# A helical minibinder against PhoU

The starting design is a 76-residue minibinder that lays two helices against a helical face of PhoU, a bacterial accessory protein of phosphate-specific transport. All structures and binding outcomes described here are computed predictions, not experimental measurements.

Target: MGGDRVLSLNIRASLEEDLRMLEEKMLKLASFSKEALANAMRALVHQDLDLANEIIKNDDVLDDLTIDLDRSCVEVIARRQPLARDLRTITTIMKMIVDLERIGDLAVNIARIVLAIGKEPFIKPLIDLPRMAEHAQKMLDMAIDAFLKRDVKEAYEVCKMDNFLDDLERQIVSELFFLMLENPGRTLKQGVQLMFVARHLERVGDHTTNLAEKVIYMITGELIRSSEIR

Starting binder: MSEEFDIIFSKEDLEELIDMMAKLVHYPKETGNPKAESLKKLAIRIAKSKAEILLENGVIDQEEFNEILEDLKKKF

Folding the sequences together gives this model.
Amino acid sequence: MGGDRVLSLNIRASLEEDLRMLEEKMLKLASFSKEALANAMRALVHQDLDLANEIIKNDDVLDDLTIDLDRSCVEVIARRQPLARDLRTITTIMKMIVDLERIGDLAVNIARIVLAIGKEPFIKPLIDLPRMAEHAQKMLDMAIDAFLKRDVKEAYEVCKMDNFLDDLERQIVSELFFLMLENPGRTLKQGVQLMFVARHLERVGDHTTNLAEKVIYMITGELIRSSEIR
Amino acid sequence: MSEEFDIIFSKEDLEELIDMMAKLVHYPKETGNPKAESLKKLAIRIAKSKAEILLENGVIDQEEFNEILEDLKKKF
């Protein structure tokens, strides 16, 4: 009887160590994607072409982090055969990889637009685009925090926050469209480029609500759509 | 600097651009936006111009180009 209890504790300790390792790798991936997004916006605002190139080159690191975490999740499932909540935790991490990778890819897309604009003067002040980016980064921080704390209320709040990004994208696209109507010869190319920056930031918001939905599923076992909450 | 200096433009990018412009044109109609017709014309011109570039570069074929033009009539 005592030997069975010790063996059970060792099996649980090994699984808990593996889960902690997976969470640490997921946090590293999330940090990388958030930093890529923040740097892409800094490169845009300052027209820093060297920083934009660095973000694009670092896409290989993003790929490596996603592959490593995905492989580690599969290996832990195979080795430990986790059940119930532990299996849901690992499968949630596996699903979160997709959204975190997409956020990093969107940062690369913004960096490519920075290179395309180059040193051309902006057709309008960039006030609302940095505001969108700050809001999206806050949503990402909150989604990751909700995961770590198993905080379902915080995850629901992330889903509600996406409305601000949707509204701000619509406002920015409208302003650019009217500017392009008034002065198409000089504003059309950059107007479209800045519209895509706004779209990429709105898609970062979409992916953070996907993260929050996955956190809600992990905690409750219920699948919901963020559009039904908003 | 490489050709990445010019914006990367795929068929999916064009579809997203059309979506953004269509959503804008349709939302202000109940407020009597005085420039709604001009915005529709501009949106169609932008989308057609970008589609012509994609066709010329072989990113889409003639059938896909024609489908995009028909979609523009439907959406605008």

On the binder's first helix, Leu17 and Met20 rest against target Phe196, while Met21 and Leu24 meet target Phe177. Binder Glu16 and Asp19 form salt bridges with target Arg203 and Arg199, respectively. The connecting loop and second helix cover target Phe177, Phe178, Met180, Leu181 and Leu188, and the N-terminal loop reaches target Leu115 and Ala116.

Each mutant is compared with its parent, the best design up to that point. Substitutions are always in the binder.

## Ile7→Val + Leu24→Lys + Lys35→Phe

In the Ile7→Val + Leu24→Lys + Lys35→Phe mutant, the predicted interaction with PhoU is weakened. Lys24 retains leucine's contacts with target Ser174 and Phe177 and adds a hydrogen bond to the serine. In the loops, Val7 remains marginal, and Phe35 keeps target Phe178 but gives up Leu181. That loss may matter, although the substitutions cannot be judged separately. The parent stays.

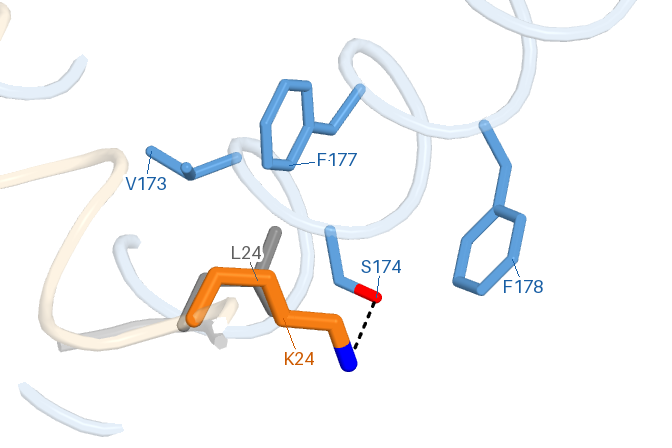
Leu24→Lys beside target Val173, Ser174, Phe177 and Phe178, with the old side chain in gray, the new one in orange and target residues in blue. Throughout, dashed lines are the polar contacts of just the one model drawn; the description keeps to bonds found in a majority of the models.

## Met1→Glu + Tyr27→Asn

The modelled interaction of Met1→Glu + Tyr27→Asn keeps roughly the parent's strength. Neither residue at position 1 holds a steady contact. On the first helix, Tyr27 lies against target Arg170, which the shorter asparagine only grazes, and binder Phe5 also leaves target Leu115. These contacts appear dispensable, but the mutant offers no advantage and is not kept.

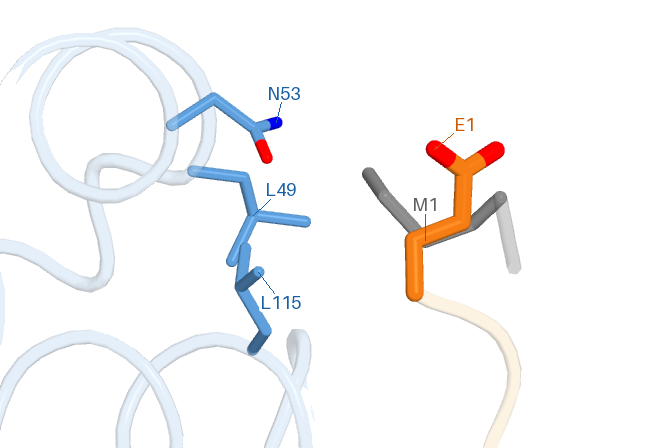
Met1→Glu with target Leu49, Asn53 and Leu115.

## Leu42→His

Leu42→His is predicted to make the binder far less potent at binding PhoU. From the second helix, leucine fits against target Phe177, Met180 and Leu181; histidine keeps only Leu181. The pose shifts, and binder Ser38 loses its own contact with Leu181. A polar, flat imidazole probably suits this hydrophobic patch poorly, so Leu42 is retained.

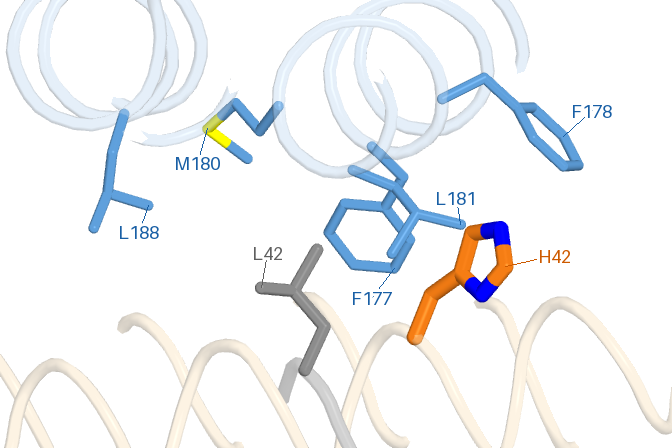
Leu42→His among target Phe177, Phe178, Met180, Leu181 and Leu188.

## Ala43→Gly

Ala43→Gly stabilizes the predicted complex. Both residues, on the second helix, just brush target Phe177, and elsewhere binder Phe5 loses target Leu115. The contacts do not explain the gain. Glycine usually costs helix stability, but removing the methyl group might let neighbouring side chains settle more comfortably. This mutant becomes the parent.

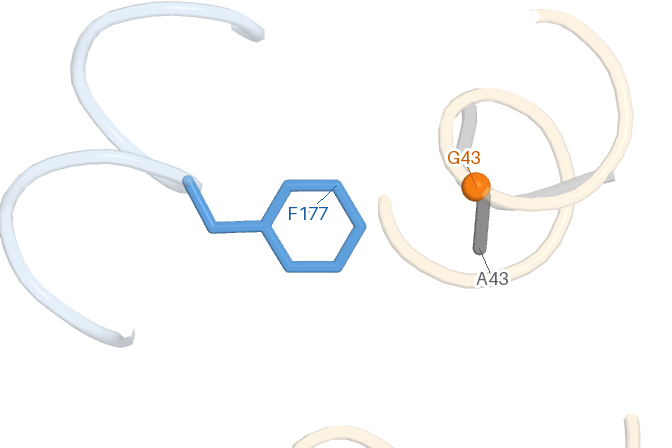
Ala43→Gly beside target Phe177.

## Met21→Ser + Glu30→Tyr + Ile46→Glu

Against the new parent, Met21→Ser + Glu30→Tyr + Ile46→Glu is predicted to bind far worse. The mutant cannot be placed reliably on PhoU, so its contacts are unknown. In the parent, Met21 meets target Phe177, Ile46 meets Leu188, and Glu30 skirts Ser174 and Phe178. Making a hydrophobic contact polar on each helix is a plausible cause, though the tyrosine may contribute. The mutant is discarded.

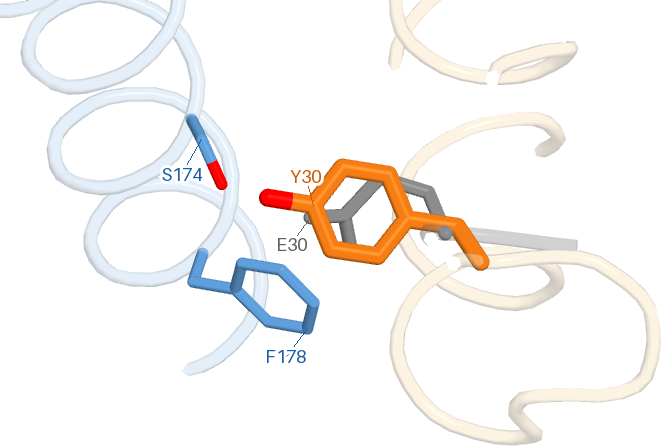
Glu30→Tyr near target Ser174 and Phe178, with the mutant laid onto the parent's pose.

## Asp13→Glu + Val25→Gly + Lys35→Gln

With Asp13→Glu + Val25→Gly + Lys35→Gln, the computed interaction is greatly weakened. The longer Glu13 makes fuller contact with target Phe196, but Gly25 loses valine's light touch on Phe177 and may loosen the first helix. In this parent, Lys35 lies along target Phe178 and Leu181 and forms a salt bridge with Glu182. Neutral glutamine keeps only Phe178. The losses may compound, and the parent stands.

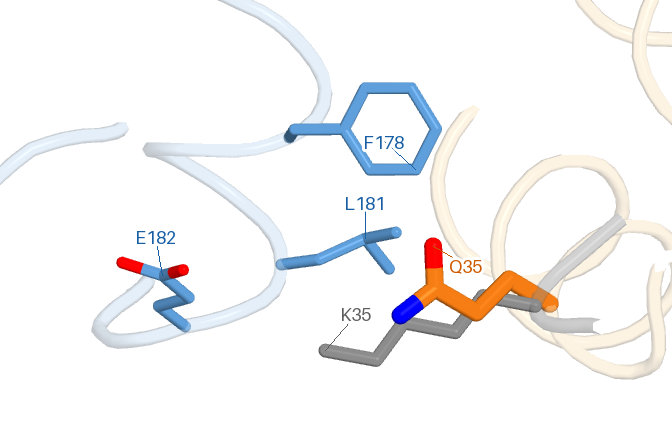
Lys35→Gln with target Phe178, Leu181 and Glu182.

## Ile7→Val + Asn33→Asp + Ser38→Gly

The modelled interaction of Ile7→Val + Asn33→Asp + Ser38→Gly loses strength against the parent. Val7 gains contacts with target Ile113, Gln193 and Phe196, where isoleucine had no steady hold. However, the charged Asp33 leaves target Phe178, Gly38 scarcely reaches the Leu181 that serine rested on, and binder Lys35 also loses Leu181. Uncovering this hydrophobic surface seems to outweigh the gain, and nothing is carried forward.

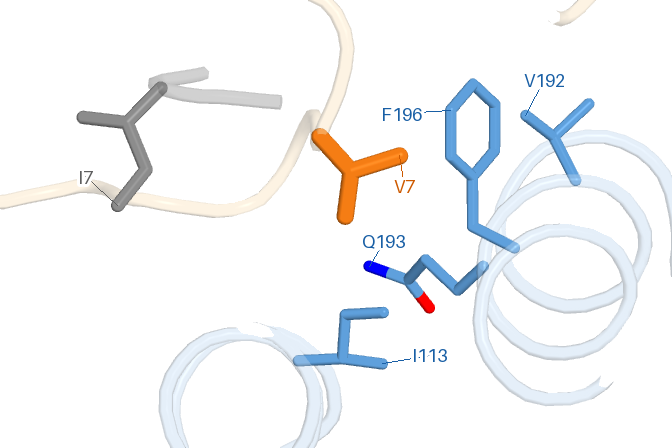
Ile7→Val near target Ile113, Val192, Gln193 and Phe196, with the parent laid onto the mutant's pose.

## Met21→Ile

Met21→Ile lowers the binder's predicted affinity. Isoleucine still meets target Phe177, but the surrounding contacts rearrange. Binder Ile46 gains target Phe177 and Met180, while binder Leu17, Leu24 and Asn33 lose target Val192, Val173 and Phe178, respectively. The flexible, unbranched methionine probably seats the first helix better than a β-branched residue does, and it is kept.

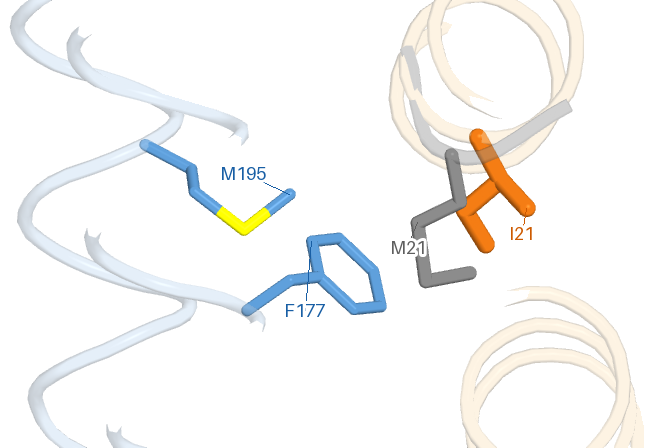
Met21→Ile beside target Phe177 and Met195.

## Leu24→Trp + Glu30→Asp

Leu24→Trp + Glu30→Asp destabilizes the computed complex. Leucine spans target Val173, Ser174 and Phe177, whereas tryptophan lies against Arg170 and Val173, and the shorter Asp30 loses glutamate's marginal contacts. The salt bridge from binder Asp19 to target Arg199 disappears, as does the contact of binder Asn33 with target Phe178. The indole may be too bulky for this site, and the parent is unchanged.

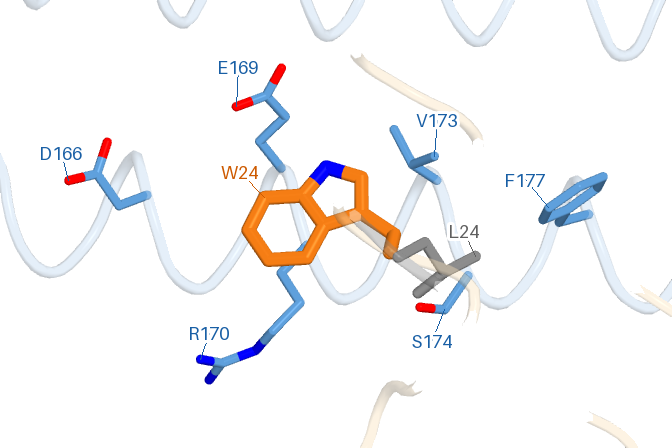
Leu24→Trp with target Arg170, Val173, Ser174 and Phe177.

## Phe9→Leu + Asp13→Pro + Lys35→Pro

Phe9→Leu + Asp13→Pro + Lys35→Pro is expected to bind worse than the parent. Position 9 has no steady contact before or after, and Pro13 gains a closer fit to target Phe196. Pro35 loses all of lysine's contacts, and binder Asn33 leaves target Phe178. Proline lacks lysine's reach and charge and may also reshape the loop. The mutant is set aside.

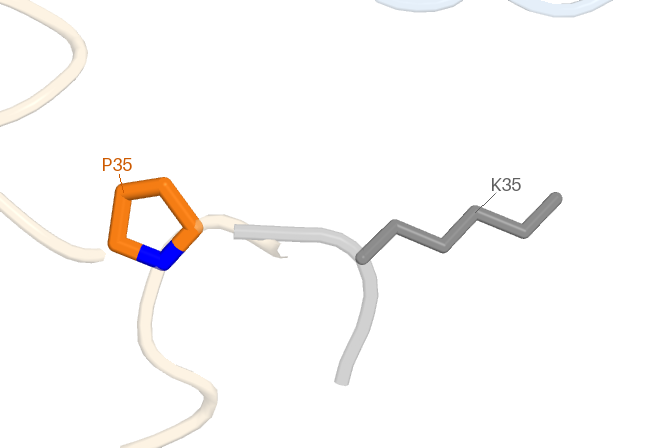
Lys35→Pro, with the parent laid onto the mutant's pose and no target residue near enough to draw.

## Ile7→Val + Leu39→Glu

In Ile7→Val + Leu39→Glu, the predicted interaction is weakened. Position 7 holds no steady contact in either design. On the second helix, Leu39 covers target Phe177, Phe178 and Leu181, but glutamate retains only Phe177, and binder Asn33, Lys35 and Ser38 lose contacts with the same patch. The cost of placing a carboxylate among nonpolar side chains is the likelier explanation. The parent remains.

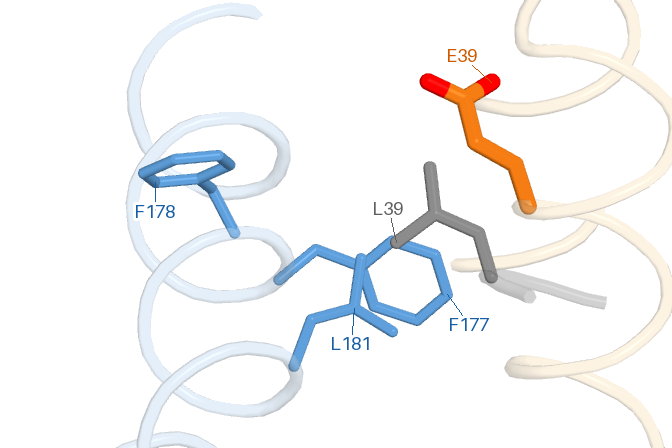
Leu39→Glu against target Phe177, Phe178 and Leu181.

## Phe5→Gln + Leu24→Gln

The computed interaction of Phe5→Gln + Leu24→Gln gains strength over the parent. Gln5 grazes target Ala116, where phenylalanine no longer had a steady contact. Gln24 preserves leucine's fit against target Val173, Ser174 and Phe177, while binder Asn33 loses target Phe178. These changes do not clearly explain the gain, though glutamine may suit a partly polar site without tryptophan's bulk or lysine's charge. Both substitutions are carried forward.

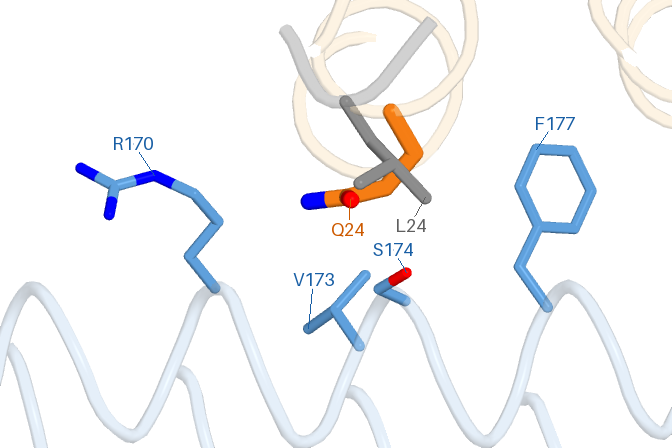
Leu24→Gln with target Arg170, Val173, Ser174 and Phe177.

## Pro28→Lys + Asn33→His + Arg45→Tyr

Pro28→Lys + Asn33→His + Arg45→Tyr is predicted to make the binder more potent at binding PhoU. Neither Pro28 nor Asn33 holds the target in the parent. Now Lys28 hydrogen-bonds to target Ser174, and both it and His33 lie against Phe178. Position 45 stays peripheral, trading a light touch on target Pro184 for one on Leu188.

Binder Gln24 also gains a hydrogen bond to the backbone of target Arg170, and binder Val25 settles onto target Phe177. Removing proline may regularize the end of the first helix, but the credit belongs to the set, which becomes the parent.

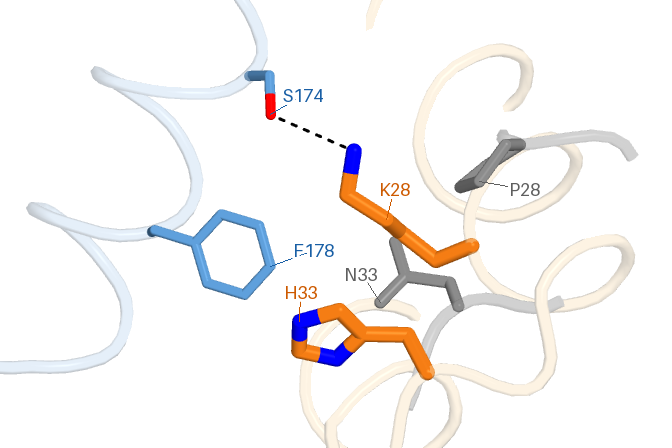
Pro28→Lys and Asn33→His near target Ser174 and Phe178, with the parent laid onto the mutant's pose.

## Glu3→Asp + Ile8→Asp + Phe9→Leu

Glu3→Asp + Ile8→Asp + Phe9→Leu leaves the predicted stability of the complex about the same. Position 3 stays free, and Leu9 takes over the contact with target Phe196 that Asp8 gives up. Binder Asp6 gains target Lys189 and a hydrogen bond to Gln193, while binder Ile7 loses Gln193. At Phe196, binder Asp13 replaces Glu16. The N-terminal region seems able to exchange one arrangement for another, and the parent is retained.

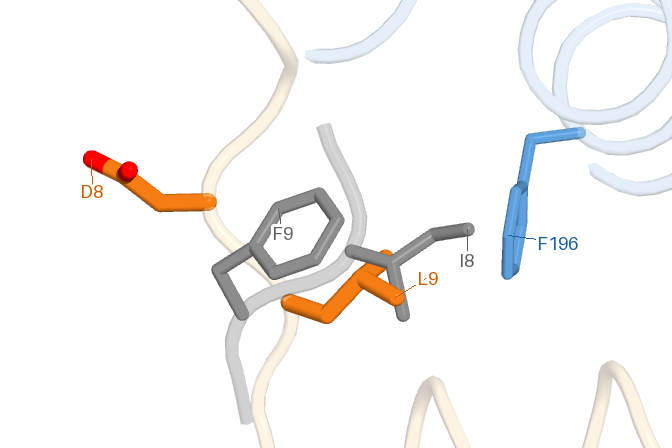
Ile8→Asp and Phe9→Leu beside target Phe196, with the parent laid onto the mutant's pose.

## Asp13→Glu + Asp19→Ser + Gly43→Ala

Versus the parent, Asp13→Glu + Asp19→Ser + Gly43→Ala is predicted to bind worse. Glu13 and Ala43 make closer contact with target Phe196 and Phe177, respectively, but Ser19 cannot keep the salt bridge to Arg199. Binder Phe9 gains target Val192 and Phe196 as binder Ile7 loses its contacts. Both the missing charge pair and the reversal of the favorable Ala43→Gly could contribute. The mutant is not kept.

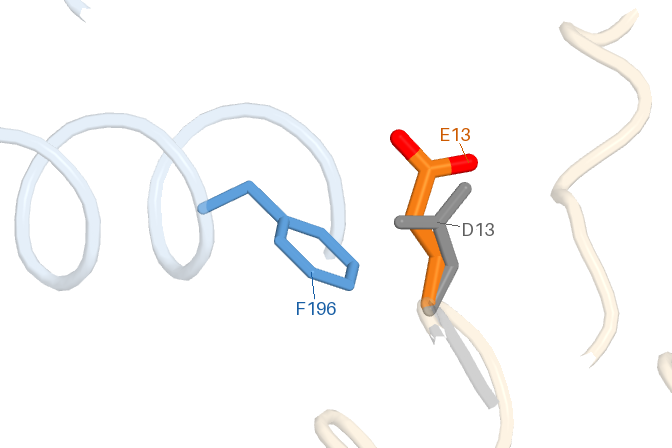
Asp13→Glu beside target Phe196.

## What PhoU asks of a binder

The best design carries Phe5→Gln + Leu24→Gln + Pro28→Lys + Asn33→His + Ala43→Gly + Arg45→Tyr. It has a confidently modelled interface and is predicted to bind far better than the starting design.

Final binder: MSEEQDIIFSKEDLEELIDMMAKQVHYKKETGHPKAESLKKLGIYIAKSKAEILLENGVIDQEEFNEILEDLKKKF

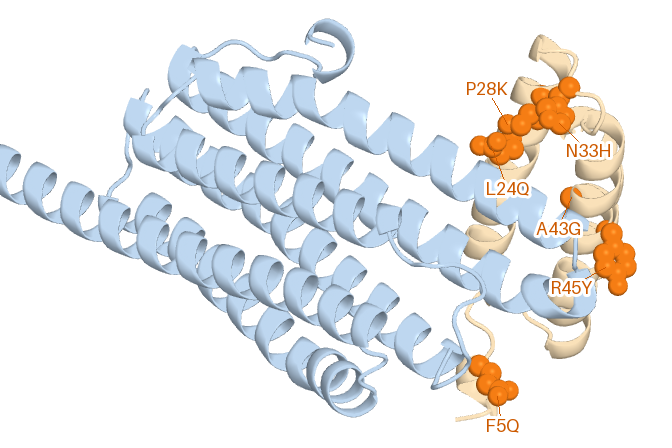
The final complex, with PhoU in pale blue, the binder in pale orange and the substituted side chains as orange spheres.

The predictions favor nonpolar cover for the target surface running from Phe177 and Phe178 to Leu188, supplied by binder Met21, Leu39, Leu42 and Ile46. Single substitutions support leucine at 42, methionine at 21 and the absence of a side chain at 43. Binder Leu17 and Met20 cover target Phe196 in both the starting and final designs, although neither is varied.

Around this core, the predictions favor side chains that both pack and hydrogen-bond. Binder Gln24 and Lys28 serve target Ser174, His33 covers target Phe178, and Lys35 reaches target Leu181, a contact lost by every replacement tried. Acidic residues at binder positions 16 and 19 complement target Arg199 and Arg203. Much of this evidence comes from combined substitutions.

The predictions disfavor polar or charged residues in the hydrophobic core, β-branching at 21 and, less certainly, a bulky ring at 24. Extra contact is not enough by itself: every mutant that substitutes position 13 fits target Phe196 more closely there, yet is predicted to bind worse.